Side-chain substitutions in a minibinder for an AfsR/SARP family regulator

The target was an AfsR/SARP family transcriptional regulator from an unclassified Streptomyces, possibly a single domain of it.

Target sequence: MGSNEPGSAAGLELRRGCGGYLLDVPSGRVDVHRFRRLFDQARAADRTDAERVLMLREALGLWRGEPLAGLAGAWVERTRHSWGQQRIEAVLAWSEAELRVGKPNGVIGMLDGLVAEHPLVEPLTVALMRALHAAGRSPEALACFADLQKRLVE

Starting binder: MTPEEEKEEIGRELKARDEEEEDPEDLEEEYALYALKLLRYLISEKKDPDETISFNEVAEYAKKYLSEERMGAFFEVFQFLPIRQ

All structures and effects on binding described here were computed, not measured.

Trial 1. Ala59His ranked lower than the starting design, the first incumbent. In the binder's third helix, Ala59 had only grazed the target's Leu68, Leu71 and Trp75. With histidine, the complex could not be modelled reliably. The ring may have been too large or too polar for this hydrophobic spot.

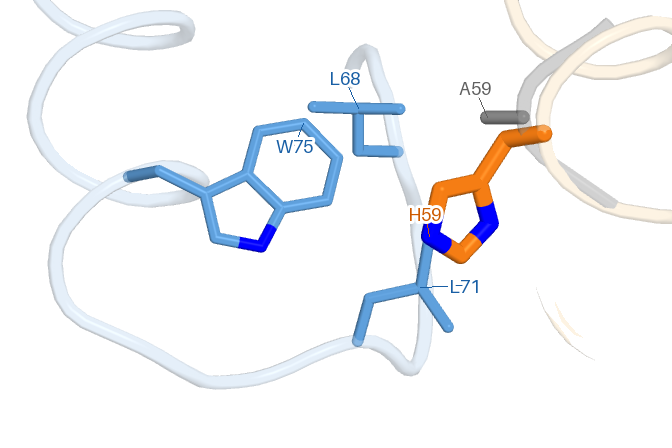
Ala59His is shown near the target's Leu68, Leu71 and Trp75, with the old side chain gray, the new one orange and target residues blue. Throughout, dashed lines are the polar contacts of just the one model drawn; a bond that most other predictions lack is treated as absent in the text.

Trial 2. Ile43Ala + Thr52Leu left the ranking essentially unchanged. Ile43, in the second helix, had lain against the target's Leu12, Val25 and Arg29, whereas alanine just brushed Arg29. Leucine at loop position 52 kept threonine's contact with the target's Arg29 and also reached Asp31 and Arg34. A loss and a gain may have cancelled, and neither substitution was retained.

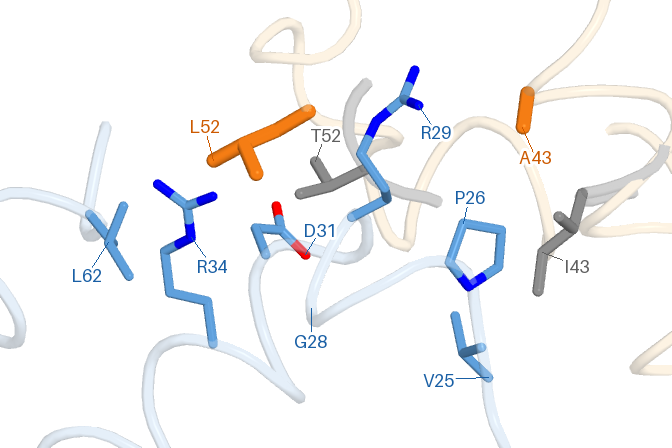
Ile43Ala and Thr52Leu are shown with target residues including Val25, Arg29, Asp31 and Arg34.

Trial 3. Arg40Gly + Ile53Gln was disfavored by the calculation. Arg40, in the second helix, had rested on the target's Leu12 and Leu23, while the loop residue Ile53 formed backbone hydrogen bonds with its Arg29 and Asp31. The variant gave no dependable binding mode. Glycine could have destabilized the helix, or glutamine could have unsettled the loop.

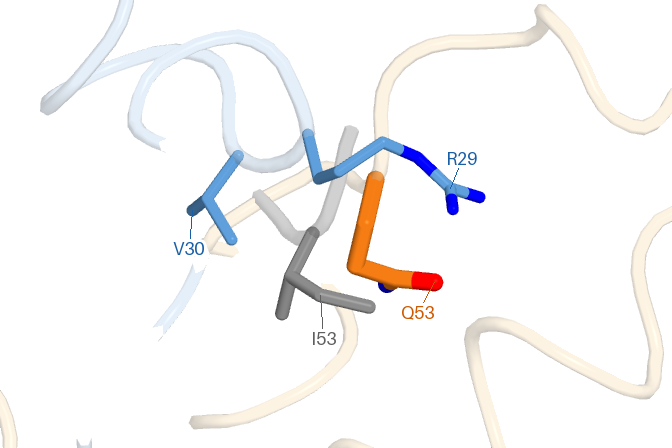
Ile53Gln is shown beside the target's Arg29 and Val30.

Trial 4. Arg84Val was predicted to be harmless but offered no gain, and the incumbent stayed. In the binder's terminal strand, Arg84 had made backbone hydrogen bonds with the target's Leu23, Val25 and Ser27 and a salt bridge with Asp24. Valine kept the bond to Leu23 and packed against Leu22 and Asp24. The salt bridge thus appeared dispensable, at least with a residue well suited to strands.

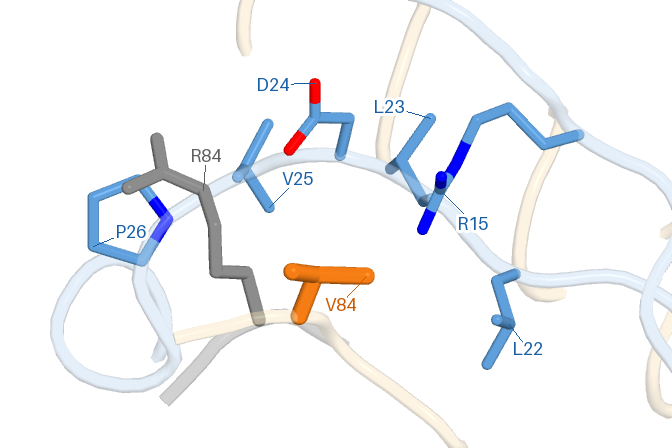
Arg84Val is shown with the target segment from Leu22 to Pro26 and with Arg15.

Trial 5. Leu36Arg was predicted to bind more weakly than the incumbent. From the second helix, Leu36 had covered the target's Leu14, Tyr21 and Leu22; arginine contacted Leu23 instead. A charged side chain was probably a poor match for this hydrophobic surface, and new contacts by the binder's Phe78 and Leu81 did not compensate.

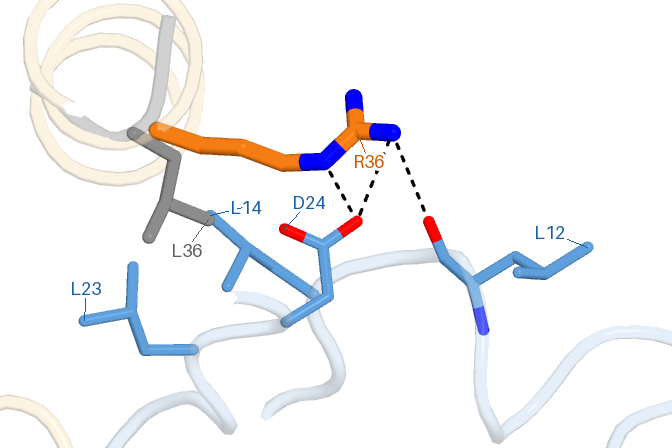
Leu36Arg is shown near the target's Leu12, Leu14, Leu23 and Asp24, with the old binder superimposed on the new pose.

Trial 6. Ile53Glu ranked far lower, and no reliable complex was obtained. Isoleucine had engaged the target's Arg29 and Asp31 through its backbone, so the contacts alone did not explain the effect of its side chain. It may have held the loop in shape by hydrophobic packing, which neither glutamate nor the glutamine of trial 3 would reproduce well.

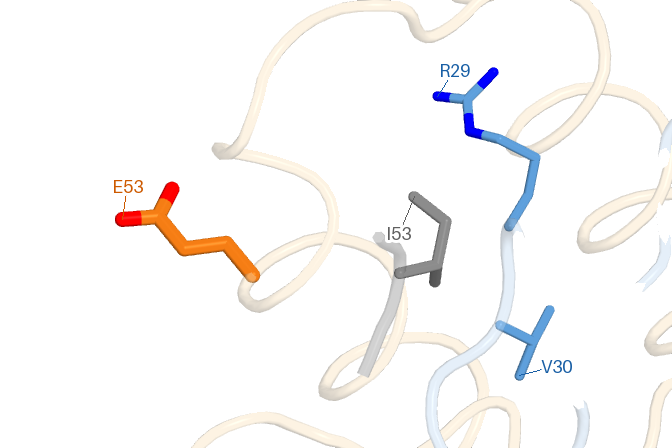
Ile53Glu is shown by the target's Arg29 and Val30, with the variant superimposed on the earlier design's pose.

Trial 7. The calculation was indifferent to Phe78Tyr, which was not kept. Phe78, in the fourth helix, had packed against the target's Val30, whereas tyrosine only skimmed Val30 and His33. The binder's Phe55 gained a contact with the target's Thr79, and a few contacts elsewhere lapsed. The added hydroxyl found no evident partner on the target.

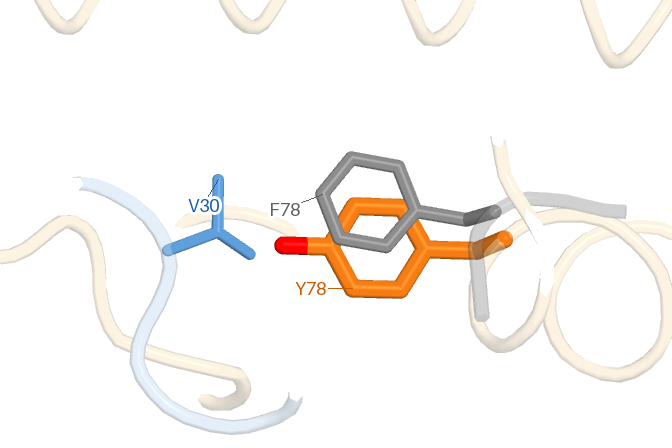
Phe78Tyr is shown next to the target's Val30.

Trial 8. Leu39Phe + Ile83Thr was inferior by the score. In the second helix, phenylalanine preserved the contacts of Leu39 with the target's Leu23 and Val30 and added Val25. In the terminal strand, Ile83 had nestled against the target's Val25, Ser27 and His33, but threonine made no lasting contact. The smaller, more polar residue at 83 was a plausible cause, though it was not tested alone.

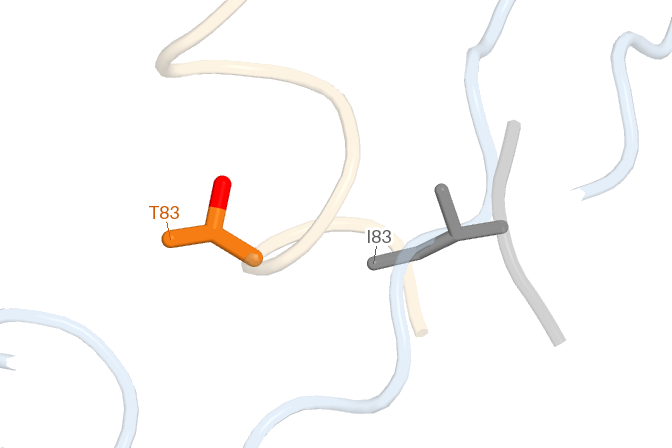
Ile83Thr is shown with the old binder superimposed on the new pose and no target residue near enough to draw.

Trial 9. Leu39Ile + Pro82Glu ranked level with the incumbent and was set aside. Isoleucine kept contact with the target's Val30 and exchanged Leu23 for Val25. In the terminal strand, glutamate lost proline's packing against the target's Leu22 but added a backbone hydrogen bond with Tyr21 to the one with Leu23. Unlike proline, it had an amide hydrogen to donate, so longer strand pairing may have offset the lost packing.

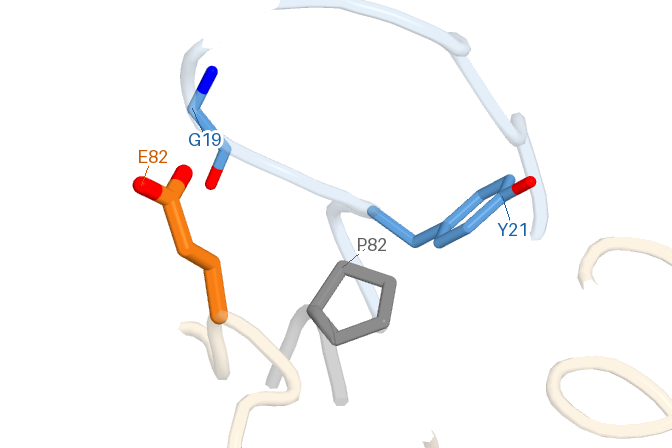
Pro82Glu is shown near the target's Gly19 and Tyr21, with the old binder superimposed on the new pose.

Trial 10. Thr52Ile was predicted to bind more tightly and became the incumbent. Threonine had leaned on the target's Arg29; isoleucine lay across Val30, Asp31 and Arg34. It retained threonine's branched shape while replacing the hydroxyl with hydrocarbon, which probably suited Val30 and the nonpolar stems of the charged residues. Elsewhere, the binder's Phe78 engaged the target's His33, and its Gln79 formed a hydrogen bond with the target's Trp83.

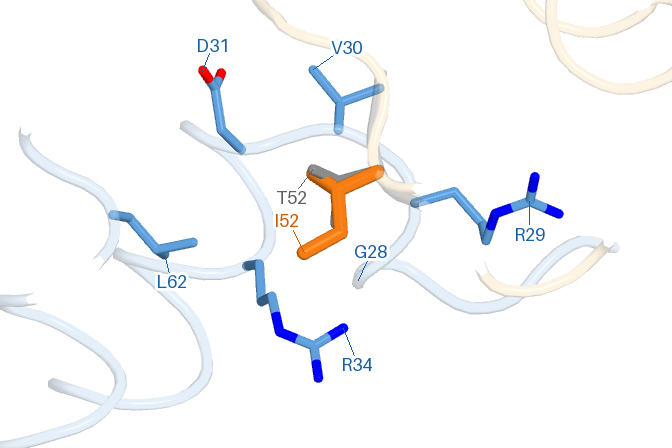
Thr52Ile is shown with target residues including Arg29, Val30, Asp31 and Arg34.

Trial 11. The calculation favored Ile83Leu, which joined Thr52Ile in the incumbent. Leucine maintained isoleucine's contacts with the target's Val25, Ser27 and His33 and extended to Leu23 and Val30. The two side chains are isomers, so the gain was presumably one of shape: branching farther from the backbone seemed to fit this largely hydrophobic pocket better.

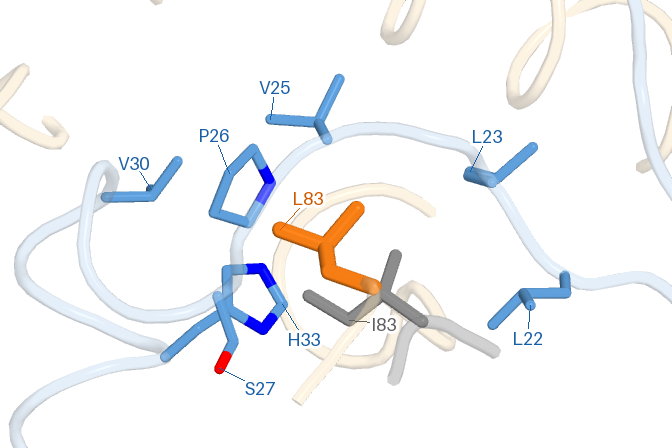
Ile83Leu is shown among target residues including Leu23, Val25, Ser27, Val30 and His33.

Trial 12. Lys63Tyr + Met71Phe ranked below the incumbent. Tyrosine in the third helix kept lysine's contact with the target's Leu71, added packing against Ala72 and formed a hydrogen bond to the Ala72 backbone. Phenylalanine in the fourth helix kept methionine's contact with the target's Trp75 and added Val76. These gains did not explain the outcome, although the binder's Leu83 did lose touch with the target's Val25.

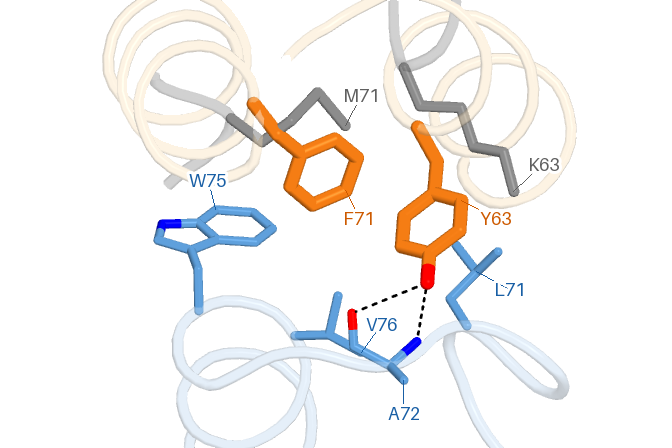
Lys63Tyr and Met71Phe are shown with the target's Leu71, Ala72, Trp75 and Val76.

Trial 13. Lys37Leu + Arg84Phe was predicted to be harmful. Lys37, in the second helix, had no persistent contact in the incumbent, and leucine reached the target's Leu14. Phenylalanine at 84 kept the backbone bonds with the target's Val25 and Ser27 but lost both the bond with Leu23 and the salt bridge with Asp24. Since valine had managed without the salt bridge in trial 4, the missing Leu23 bond was the likelier problem, though Lys37Leu could not be excluded.

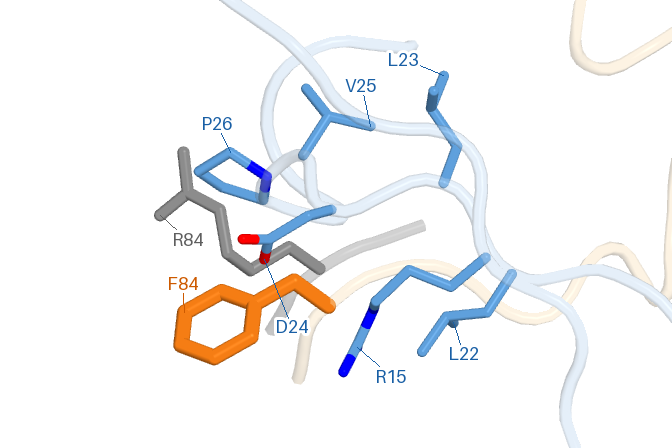
Arg84Phe is shown with target residues including Leu23, Asp24, Val25 and Pro26.

Trial 14. Met71Phe alone was inferior to the incumbent by the score. Both side chains packed against the target's Trp75, and the variant even gained hydrogen bonds from the binder's Glu28 and Glu76 to the target's Tyr21 and Trp75, respectively. The contacts gave no clear explanation. Flexible methionine may have fitted against the tryptophan better than a rigid ring, which would also be consistent with trial 12.

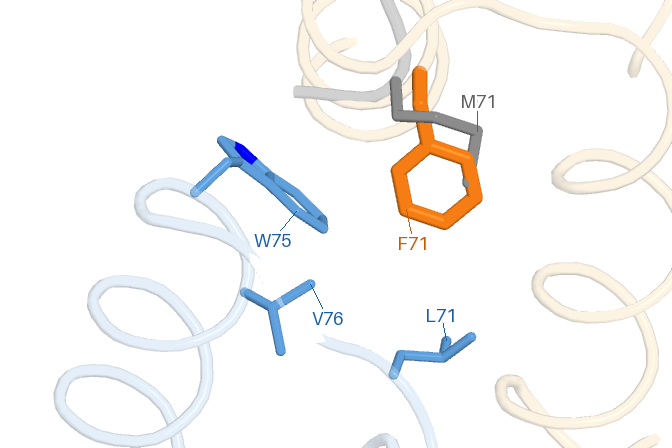
Met71Phe is shown beside the target's Leu71, Trp75 and Val76.

Trial 15. Glu68Gly + Leu83Lys was strongly disfavored by the calculation. In the fourth helix, both glutamate and glycine made only glancing contact near the target's Trp75. Lysine at 83, however, abandoned the pocket that leucine had filled and merely brushed the target's Asp24. The binder shifted, and its Pro82 and Arg84 lost their backbone bonds with the target's Leu23. Placing a charge at a hydrophobic anchor was the probable cause, although glycine may also have weakened its helix.

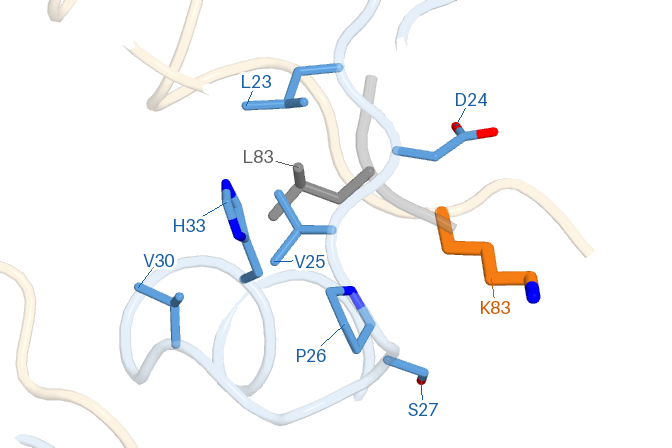
Leu83Lys is shown with target residues including Leu23, Asp24, Val25, Val30 and His33.

Trial 16. Phe55Leu + Pro82Tyr ranked higher, and both substitutions entered the incumbent. In the third helix, leucine preserved phenylalanine's backbone hydrogen bond to the target's Asp31 and its packing against Val32 and Leu68. Proline at 82 had touched the target's Tyr21 and paired with the Leu23 backbone. Tyrosine paired with both backbones, packed against Arg15, Tyr21 and Leu22, and formed a hydrogen bond with Arg15. Glutamate had offered the same pairing in trial 9 without a net gain, suggesting a role for the aromatic side chain, but the two substitutions were never separated.

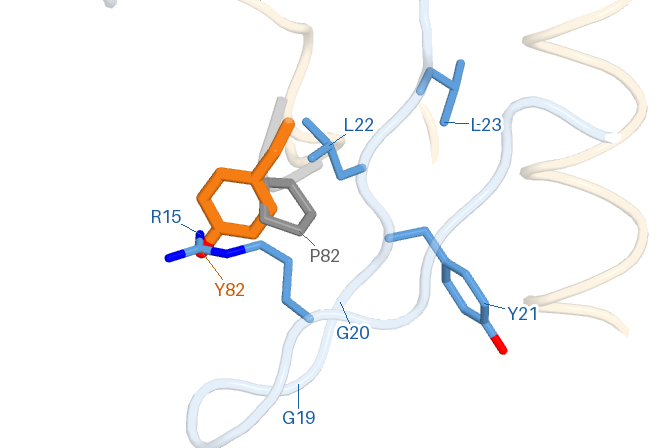
Pro82Tyr is shown with target residues including Arg15, Tyr21, Leu22 and Leu23.

Trial 17. Ile43Ala + Lys63Tyr was predicted to bind much more weakly. Alanine again reduced the packing at 43 to a light touch on the target's Arg29. Tyrosine at 63 lay against the target's Trp75, whereas lysine had only grazed Leu71. Farther away, the binder's Tyr82 lost its hydrogen bond and packing with the target's Arg15, which may have contributed. Neither substitution had been tested alone, so the loss could not be apportioned.

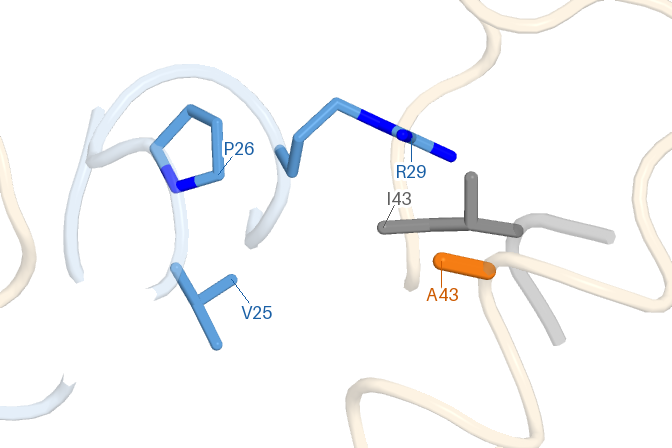
Ile43Ala is shown near the target's Val25, Pro26 and Arg29.

The best design was the incumbent from trial 16, carrying Thr52Ile + Phe55Leu + Pro82Tyr + Ile83Leu. It ranked far higher than the starting design, and its interface was predicted with confidence.

Final binder: MTPEEEKEEIGRELKARDEEEEDPEDLEEEYALYALKLLRYLISEKKDPDEIISLNEVAEYAKKYLSEERMGAFFEVFQFLYLRQ

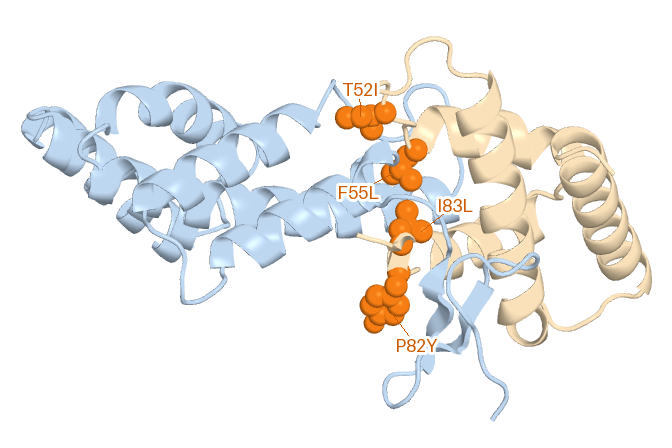
The whole final complex is shown with the target pale blue, the binder pale orange and the side chains that differ from the start as orange spheres.

The predictions favored a binder anchored by backbone hydrogen bonds in two places: its strand residues 82 and 84 along the target's Tyr21 to Ser27, and its residues 49 to 55 at the target's Arg29 and Asp31. Around these anchors, they favored well-fitted hydrophobic side chains: leucine at 83 for the pocket formed by the target's Leu23, Val25, Val30 and His33, isoleucine at 52 over its Val30, Asp31 and Arg34, and the original Leu36 and Ile53. The best design also had Tyr82 against the target's Arg15 and Tyr21, Leu55 against its Val32 and Leu68, and flexible Met71 against its Trp75. Valine at 84 and tyrosine at 78 were tolerated.

The predictions disfavored arginine at binder position 36, glutamate at 53, histidine at 59 and phenylalanine at 71. Evidence from paired substitutions also argued, less firmly, against polar or charged residues at 83, tyrosine at 63 and any loss of backbone pairing with the target's Leu23. Near the target's Leu71 and Trp75, larger rings brought no predicted benefit, even when they added contacts.